Scientist: The target is a Campylobacter phage-associated protein of the BcepMu gp16 family: MIKQYFKDNCISIRQWAKKHDLSERTTYMVINGQVLGEKNHATSRKVFEALLSEGIIKELPSALKSEREESKAS

The starting design is an antibody Fv: VH: EVQLQQSGPGLVKPSQTLSLTCAISGDSITSDGFFWNWIRQSPSRGLEWLGRTNYYDRWRNDYAVSVKSRITINPDTSKNQFSLQLNSVTPEDTAVYYCARMPVDYDDDDDEKNKPVWGQGTMVTVSS VL: QAVVTQPASVSGSPGQSITISCTGTSSSDIRDDFISWYQQHPGKAPKLIIYEESKRPSGISYRFSGSKSGNTASLTISGLQAEDEANYYCSSYTDTISFGGGTKVTVL

Computed backbone of the complex, before any changes:
Amino acid sequence: MIKQYFKDNCISIRQWAKKHDLSERTTYMVINGQVLGEKNHATSRKVFEALLSEGIIKELPSALKSEREESKAS
Amino acid sequence: EVQLQQSGPGLVKPSQTLSLTCAISGDSITSDGFFWNWIRQSPSRGLEWLGRTNYYDRWRNDYAVSVKSRITINPDTSKNQFSLQLNSVTPEDTAVYYCARMPVDYDDDDDEKNKPVWGQGTMVTVSS
Amino acid sequence: QAVVTQPASVSGSPGQSITISCTGTSSSDIRDDFISWYQQHPGKAPKLIIYEESKRPSGISYRFSGSKSGNTASLTISGLQAEDEANYYCSSYTDTISFGGGTKVTVL
């Protein structure tokens, strides 16, 4: 799980968010499972995309996949 | 100017349901990026967060563990308001109750959204 | 739910600086929490004076400053004035909100 990755690697959630130019609070809520990837929540989308780019997650939440596929198609 | 106006009875008998309403003006309850909270304050317990509702694609509710079994927060988009119901009250539920709009996230470029907006407070006494 | 501890009271003379602490416990660590400070005068709702440990909303005097080091957040009021006499609450604002017990500031 995402939270366990940060614990196991001793990563400060807030410092990780700063490095990625992400909202610290939204990043905290995503990593702790309080924000699950909702279609019209652009701030959380950026967090999930950063997690994916670092290989911390293997795929985006399903609600965000169709938005990502639409962006690629245009 | 965003304002929150509270209403509801100030006296509730033990074992009954406490019901309060918070009416919103100057903003929509479905505006992105806000939590709509209920918070109470008593001399013995101080400030205590009870729960919230928020809207992105759908309504989501979160409740404090201490009241989770007794609390319901209901948004009403047609009236632009949200309510608190707290079941099975006891004298320990006596407090000043506040509704409050708080940001989901802080934005250094939008100071107005970072400031909580509080209702005026409602003193609720639970007594026979 | 985070548990934070504040002193019950702090006092100072006009023009002095005072500091209010907000400390987590061993089981309720605040190192990664988002700490806010609220000022509350009698009969009024709390007013946000510091968020994210050290940031001031517009309209808040530069006399108010905040910091966090380890498991302790601090609010400092410099140039103490009579109007600063109020209750001050720290809070952890993450997925939920928790509040300290409050500190009564008395201006002597």

How does it sit?

Colleague: All structures and binding effects here come from a model, and none is an experimental result. Numbering is sequential along each chain; HC and LC mark the antibody's heavy and light chains, and unmarked residues are the target's. HC CDR2 meets the target loop around Glu38, Lys39 and His41. HC CDR3 lies against the helix carrying Arg25 and Met29, while the LC covers Arg14, Arg25 and Tyr28.

Scientist: The first step puts arginine in place of HC Tyr56, proline in place of HC Arg60, serine in place of LC Asp33 and histidine in place of LC Tyr93. What happens?

Colleague: In that order, the originals hydrogen-bond to His41, pair with Glu38, make a backbone hydrogen bond to Arg14 and hydrogen-bond to Arg25. Predicted affinity falls. No reliable pose emerges, so the cause is unclear, and the start remains our baseline.

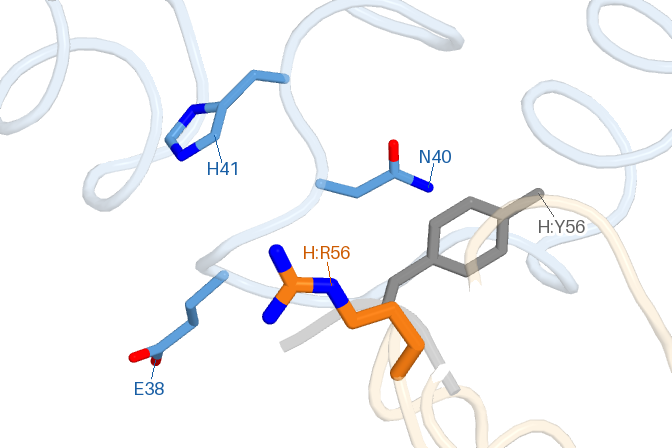
Arginine in place of HC Tyr56, with the old side chain gray, the new one orange, and target Glu38, Asn40 and His41 blue. Throughout, dashed lines are the polar contacts of just the one model drawn; only those that persist from model to model count as bonds in the text.

Scientist: What about asparagine in place of both HC Arg52 and LC Phe34, tyrosine in place of HC Pro103 and aspartate in place of LC Tyr93?

Colleague: HC Arg52 has no stable contact. The others all touch Arg25, and LC Phe34 also lies against Arg14, Glu24 and Tyr28. This scores below the baseline. Its placement is uncertain, but losing aromatic packing around Arg25 may contribute.

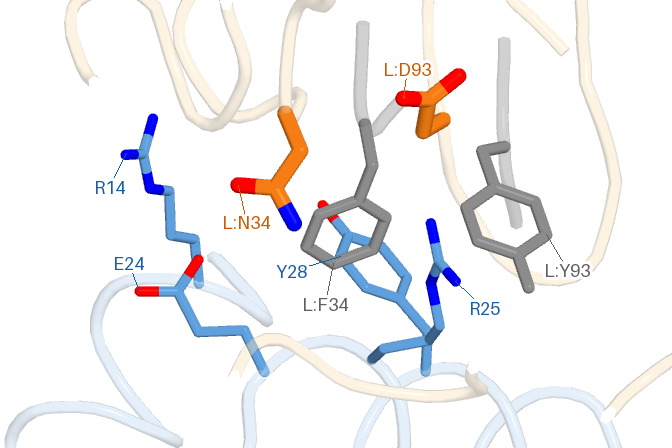
Asparagine in place of LC Phe34 and aspartate in place of LC Tyr93, with target Arg14, Glu24, Arg25 and Tyr28.

Scientist: And threonine in place of both HC Tyr56 and HC Asp57, tyrosine in place of LC Glu53 and glutamine in place of LC Asp95?

Colleague: The HC pair holds His41 and the Lys39 backbone, LC Glu53 forms a salt bridge with Arg14, and LC Asp95 grazes Tyr28 and Gln34. The variant is predicted to bind far more weakly. It has no dependable pose; perhaps both ends of the interface loosen together.

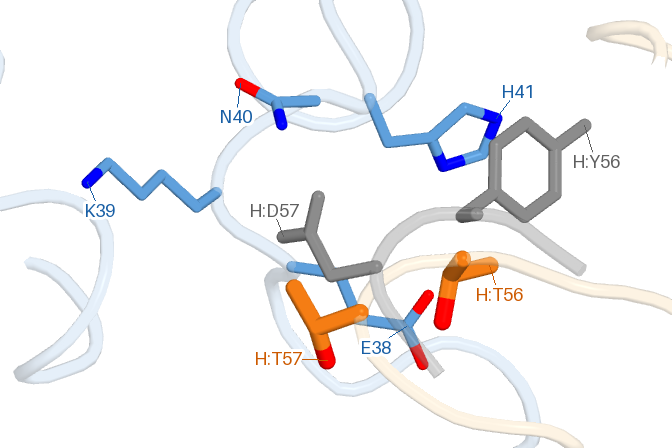
Threonine in place of HC Tyr56 and HC Asp57, overlaid on the baseline pose beside target Glu38 through His41.

Scientist: Suppose we put glycine in place of HC Asp57, asparagine in place of HC Asp105, glutamate in place of LC Phe34 and proline in place of LC Glu52?

Colleague: HC Asp57 holds Lys39, HC Asp105 hydrogen-bonds to Ser23 and Thr26, and LC Phe34 fills the patch around Tyr28. LC Glu52 has no regular partner. Predicted affinity drops sharply. The geometry is unresolved, though an acid replacing a ring beside Glu24 could be repelled.

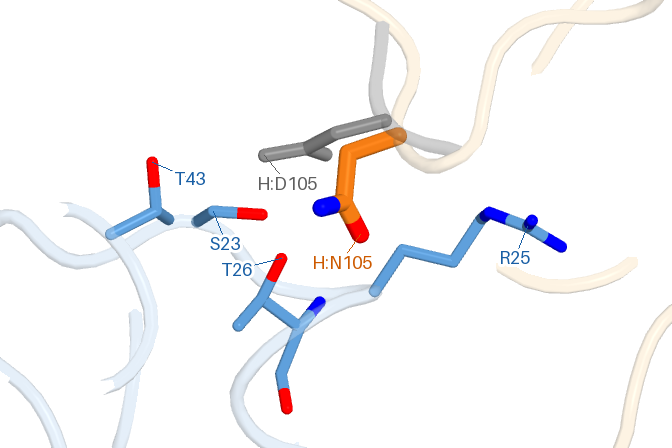
Asparagine in place of HC Asp105, overlaid on the baseline pose with target Ser23, Arg25, Thr26 and Thr43.

Scientist: How about glutamine in place of HC Phe35 and asparagine in place of HC Arg60?

Colleague: The phenylalanine rests on Met29, and the arginine pairs with Glu38. By the model, binding becomes less likely. No clear pose supports an explanation, but neutral amides plausibly replace neither hydrophobic packing nor a salt bridge.

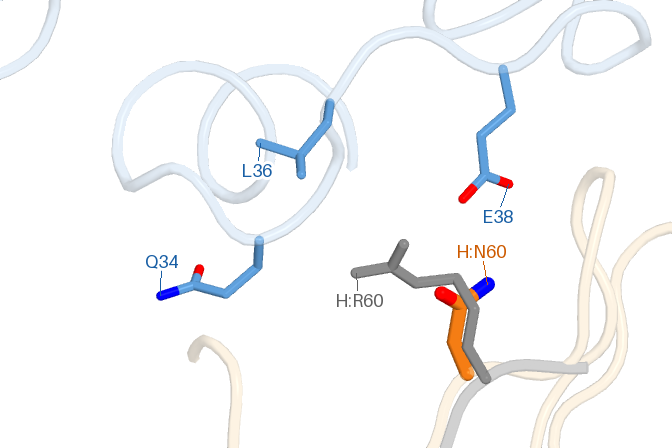
Asparagine in place of HC Arg60, overlaid on the baseline pose with target Gln34, Leu36 and Glu38.

Scientist: What of phenylalanine in place of HC Tyr55 and glycine in place of LC Arg31?

Colleague: Neither original touches the target consistently. This design is predicted to bind far more tightly, and both edits enter the baseline. HC Phe55 packs against Lys39 and hydrogen-bonds to it through its own backbone. HC Tyr56 gains a backbone hydrogen bond to His41, and HC Asp57 reaches Val35 and the Leu36 backbone. Removing the hydroxyl may let the two loops settle together. LC Gly31 makes no lasting contact, but could help through flexibility or reduced positive charge, so the credit cannot be assigned.

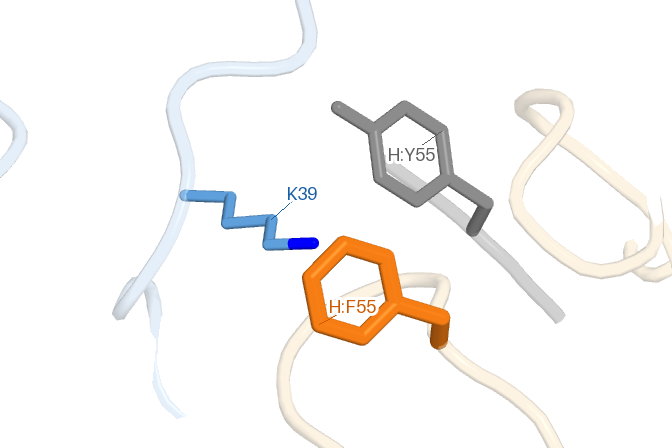
Phenylalanine in place of HC Tyr55, beside target Lys39.

Scientist: From there, what about leucine in place of HC Phe55, glutamate in place of HC Arg58, tyrosine in place of LC Asp33 and serine in place of LC Phe34?

Colleague: HC Phe55 holds Lys39, while HC Arg58 bonds to the Gln34 backbone and leans on Leu36 and Glu38. Both LC residues meet Arg14, with the ring also covering Glu24, Arg25 and Tyr28. The result scores far below the baseline and cannot be placed reliably. Losing both rings may cost too much packing.

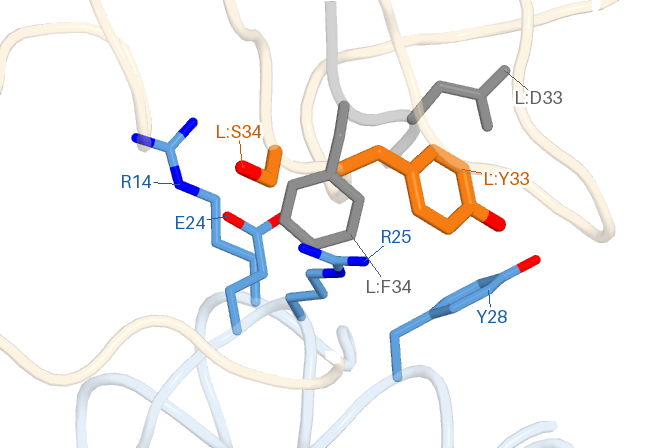
Serine in place of LC Phe34 and tyrosine in place of LC Asp33, with target Arg14, Glu24, Arg25 and Tyr28.

Scientist: And glutamate in place of HC Asp32, serine in place of HC Arg58, aspartate in place of LC Ser28 and leucine in place of LC Tyr93?

Colleague: HC Asp32 touches His41, HC Arg58 spans Gln34, Leu36 and Glu38, and LC Tyr93 hydrogen-bonds to Arg25. LC Ser28 has no stable partner. Predicted affinity rises, and all four edits carry forward. HC Glu32 keeps His41 and adds a salt bridge to Lys39, probably through its longer reach. That may outweigh the losses: HC Ser58 only brushes Glu38, and LC Leu93 packs against Arg25 without the hydrogen bond. LC Asp28 stays unengaged. Elsewhere, LC Asp32 meets Ser12, and HC Arg52 sits near the similarly charged Arg25.

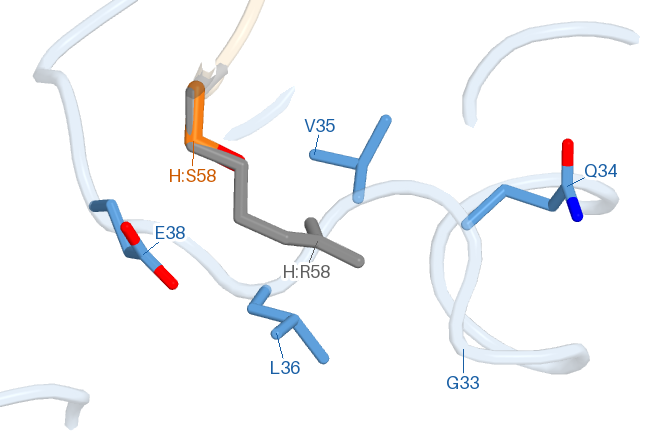
Serine in place of HC Arg58, with target Gly33 through Leu36 and Glu38.

Scientist: What follows from arginine in place of HC Val104 and histidine in place of LC Glu53?

Colleague: The valine sits on Met29, and the glutamate pairs with Arg14. Binding is predicted to be much worse. With no trustworthy pose, I can only suspect a bulky charge on a hydrophobic patch, a lost salt bridge, or both.

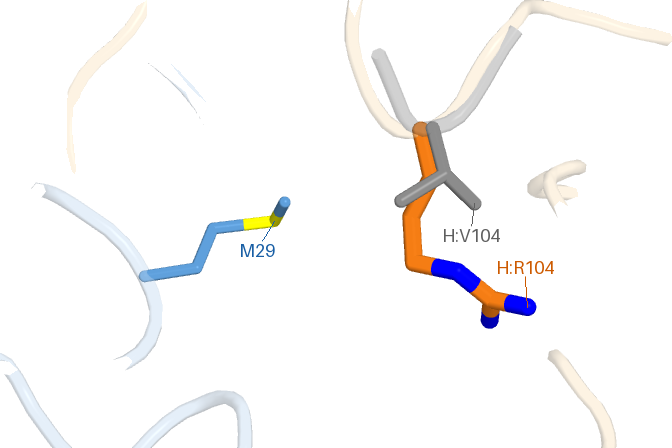
Arginine in place of HC Val104, overlaid on the baseline pose beside target Met29.

Scientist: This step has tyrosine in place of both HC Trp36 and HC Phe55, glutamate in place of HC Pro116 and aspartate in place of LC Thr94.

Colleague: HC Trp36 and HC Pro116 lack steady contacts, and HC Phe55 holds Lys39. LC Thr94 touches Tyr28, and its backbone bonds to Arg25. The variant is predicted to bind more weakly. HC Tyr55 only skims Lys39, LC Asp94 keeps Tyr28 but loses Arg25, and LC Asp95 leaves Gln34. Those losses may explain it, though the other two edits, still out of contact, could affect the fold.

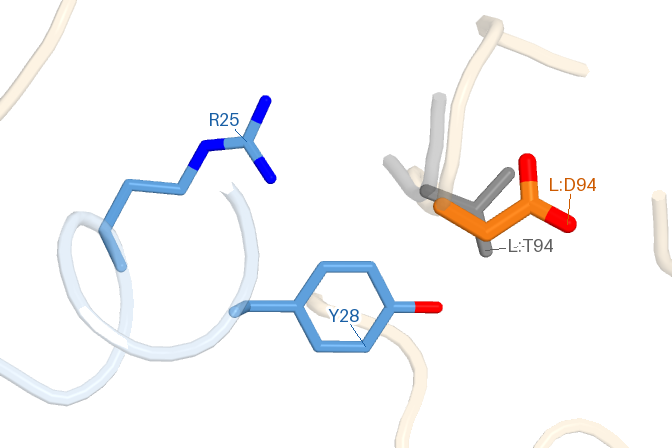
Aspartate in place of LC Thr94, with target Arg25 and Tyr28.

Scientist: What about histidine in place of HC Asn54, tyrosine in place of HC Phe55, arginine in place of HC Ser58 and phenylalanine in place of LC Leu93?

Colleague: HC Asn54 has no regular partner; the others touch Lys39, Glu38 (faintly) and Arg25, respectively. Predicted affinity falls steeply. HC Arg58 gains a salt bridge to Glu38, HC His54 grazes Met29 and LC Phe93 stays on Arg25. However, HC Tyr55 hydrogen-bonds to Lys39 without the former packing or backbone bond, and LC Thr94 loses its bond to Arg25. Close backbone fit may matter more than the added charge pair.

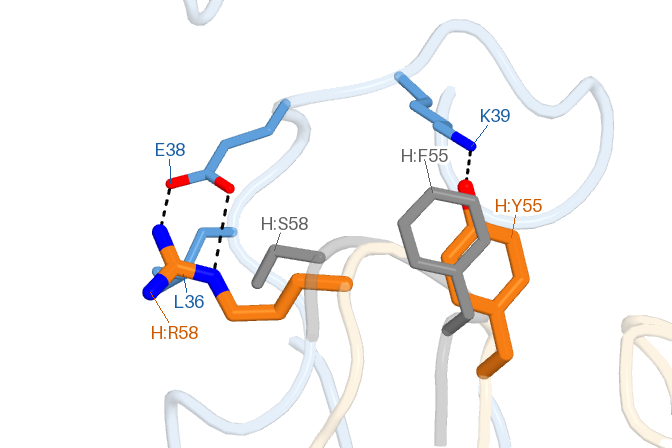
Arginine in place of HC Ser58 and tyrosine in place of HC Phe55, with target Leu36, Glu38 and Lys39.

Scientist: And valine in place of both HC Tyr56 and HC Arg60?

Colleague: The tyrosine packs against Val35 and His41, with a backbone bond to the latter; the arginine now only brushes Gly33 and Gln34. The model makes binding far less likely. HC Val56 scarcely reaches Lys39 and His41, and HC Val60 is unengaged. HC Glu32 loses its contacts and HC Phe55 its backbone bond, although the HC Val104 backbone gains one to Arg25. The tyrosine ring may brace its neighbours.

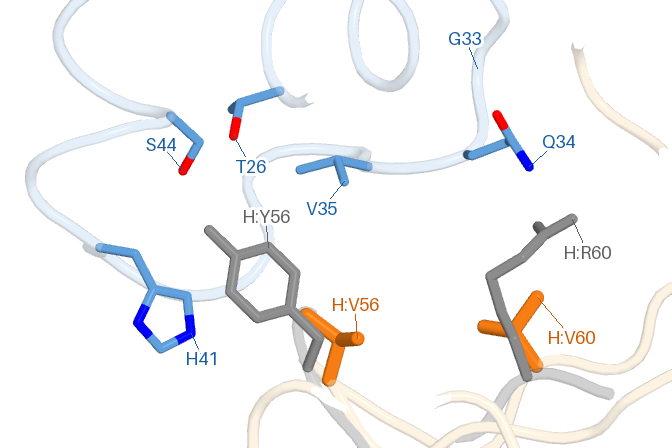
Valine in place of HC Tyr56 and HC Arg60, with target Gly33, Gln34, Val35 and His41.

Scientist: Take tyrosine in place of HC Phe55 with aspartate in place of LC Leu93.

Colleague: The originals lie against Lys39 and Arg25, respectively. This is predicted to bind worse. HC Tyr55 keeps the Lys39 contacts and LC Asp93 forms a salt bridge with Arg25, but the LC Thr94 backbone releases that arginine. The bridge may not repay that loss and the cost of stripping water from an acid.

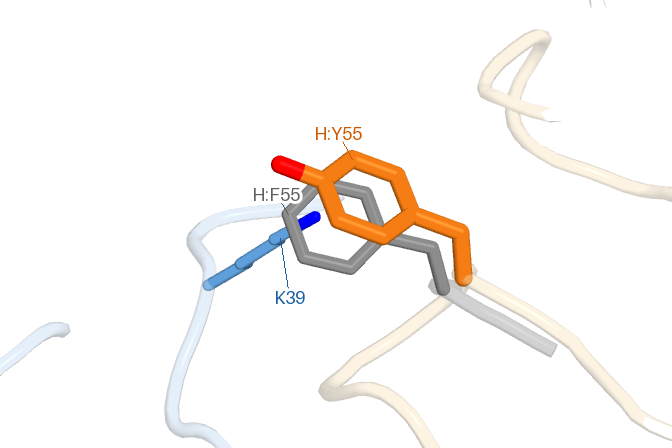
Tyrosine in place of HC Phe55, beside target Lys39.

Scientist: What if those same two edits come with serine in place of HC Asp57 and aspartate in place of LC Thr94?

Colleague: In the baseline, HC Asp57 hydrogen-bonds along the target backbone from Leu36 to Lys39, and LC Thr94 meets Arg25 and Tyr28. This step scores far below it. HC Ser57 merely rests on Glu38, HC Tyr55 and HC Glu32 disengage, and HC Tyr56 loses its bond to His41. LC Asp93 pairs with Arg25, while LC Asp94 retains only Tyr28. The carboxylate of HC Asp57 probably anchors the target loop.

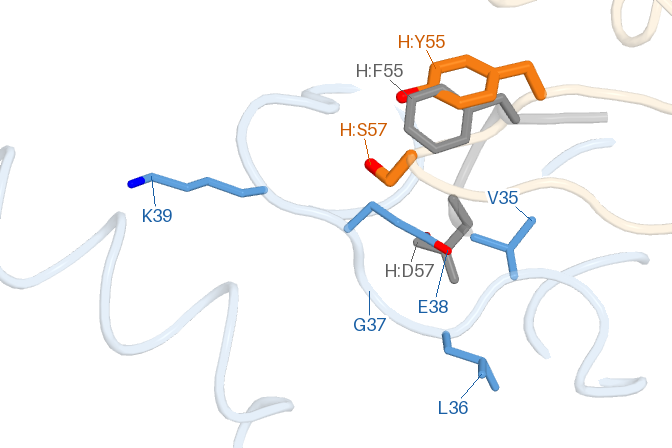
Serine in place of HC Asp57 and tyrosine in place of HC Phe55, with target Val35 through Lys39.

Scientist: How about valine in place of HC Tyr56, leucine in place of HC Asp57, histidine in place of HC Arg60 and serine in place of LC Thr94?

Colleague: The first two grip the loop from Val35 to His41, HC Arg60 skims Gly33 and Gln34, and LC Thr94 holds Arg25 and Tyr28. Much weaker binding is predicted. HC Val56 and HC Leu57 touch only Glu38, HC His60 finds no partner, and LC Ser94 grazes Tyr28 and Gln34. HC Glu32 and HC Phe55 lose their bonds to Lys39. Leucine's side chain cannot hydrogen-bond, and gains such as a salt bridge from LC Asp95 to Lys3 apparently fail to compensate.

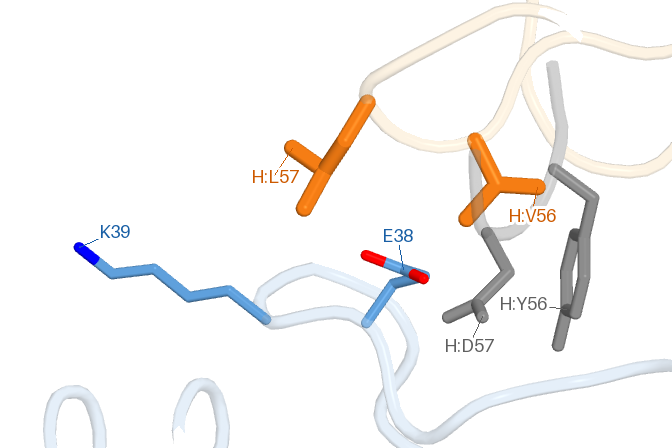
Leucine in place of HC Asp57 and valine in place of HC Tyr56, with the old binder overlaid on the new pose near target Glu38 and Lys39.

Scientist: Consider tyrosine in place of both HC Phe55 and HC Asp105, arginine in place of HC Tyr56 and glutamate in place of LC Leu93.

Colleague: The old rings cover Lys39, Val35 and His41. HC Asp105 bonds to Ser23 and Thr26 and, like LC Leu93, touches Arg25. Predicted affinity falls. The pose shifts: HC Tyr105 reaches Thr26, Val35, Glu38 and His41, HC Arg56 moves to Gly33, Gln34 and Leu36, and LC Glu93 pairs with Arg25. HC Tyr55 and HC Glu32 both let go of Lys39, which seems a poor exchange.

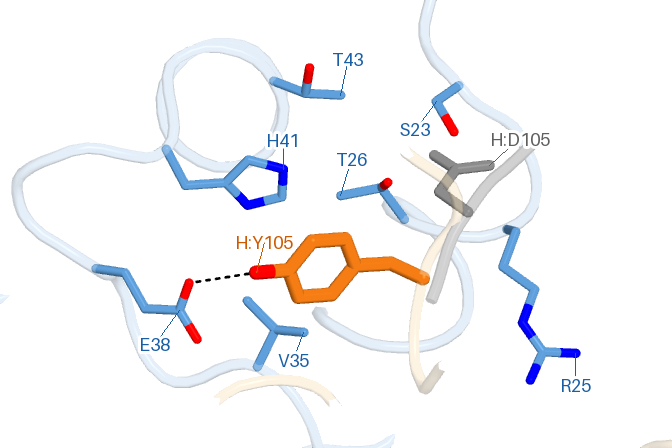
Tyrosine in place of HC Asp105, with target Ser23, Thr26, Val35, Glu38 and His41.

Scientist: And aspartate in place of HC Glu32, tyrosine in place of both HC Phe55 and HC Asp105, and glutamate in place of LC Leu93?

Colleague: The first two hold Lys39, HC Asp105 bonds to Ser23 and Thr26, and LC Leu93 covers Arg25. This is predicted to bind far worse. HC Asp32 keeps His41 but loses the salt bridge, HC Tyr105 makes only glancing contacts, and HC Tyr55 retains Lys39. Arg25 gains bonds to LC Glu93 and HC CDR3 while losing LC Thr94. Those gains probably cannot replace the well-placed HC acids.

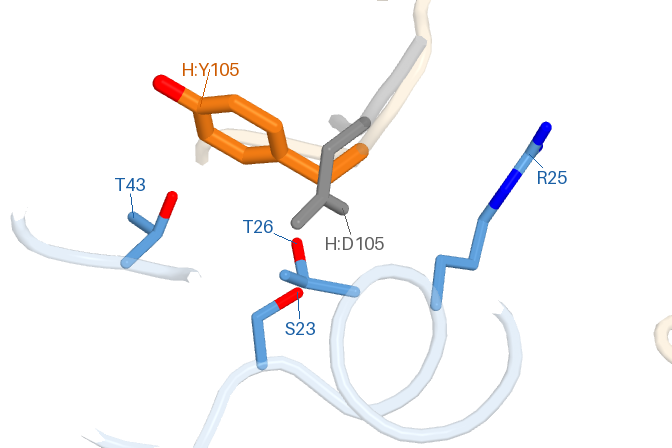
Tyrosine in place of HC Asp105, with target Ser23, Arg25, Thr26 and Thr43.

Scientist: Which design comes out best?

Colleague: The one from the eighth step, predicted to bind far better than the start, with a confidently modelled interface. It carries HC Glu32, HC Phe55, HC Ser58, LC Asp28, LC Gly31 and LC Leu93: VH: EVQLQQSGPGLVKPSQTLSLTCAISGDSITSEGFFWNWIRQSPSRGLEWLGRTNFYDSWRNDYAVSVKSRITINPDTSKNQFSLQLNSVTPEDTAVYYCARMPVDYDDDDDEKNKPVWGQGTMVTVSS VL: QAVVTQPASVSGSPGQSITISCTGTSSDDIGDDFISWYQQHPGKAPKLIIYEESKRPSGISYRFSGSKSGNTASLTISGLQAEDEANYYCSSLTDTISFGGGTKVTVL

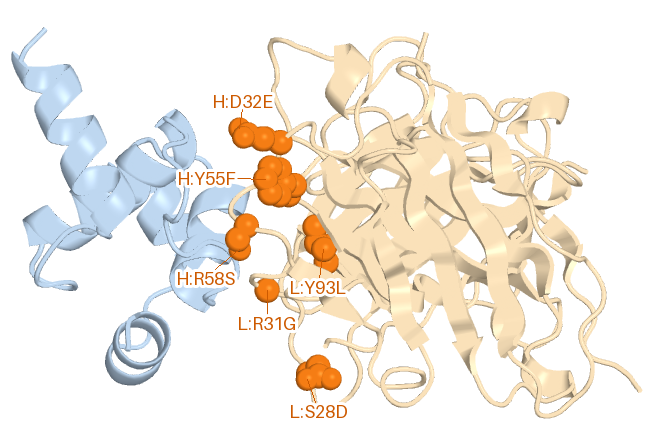
The whole final complex, with the target pale blue, the binder pale orange and side chains that differ from the start as orange spheres.

Scientist: So what does this target want?

Colleague: Edits always come in groups here, so individual preferences are inferences. Along the target loop, the predictions favor aspartate at HC 57 to bond to the backbone, phenylalanine at HC 55 and tyrosine at HC 56 against Lys39 and His41, and glutamate at HC 32 to reach Lys39. Around the helices, they favor hydrophobic HC Phe35 and HC Val104 on Met29, compact HC Asp105 at Ser23 and Thr26, and acidic LC Glu53 beside Arg14, with LC Phe34, LC Leu93 and LC Thr94 surrounding Arg25.

They disfavor stripping those rings, adding charge against Met29, or restoring tyrosine at HC 55. Acids at LC 93 appear only in lower-scoring designs, even when they pair with Arg25. Overall, the predictions favor preserving snug packing and backbone hydrogen bonds over trading them for a new salt bridge.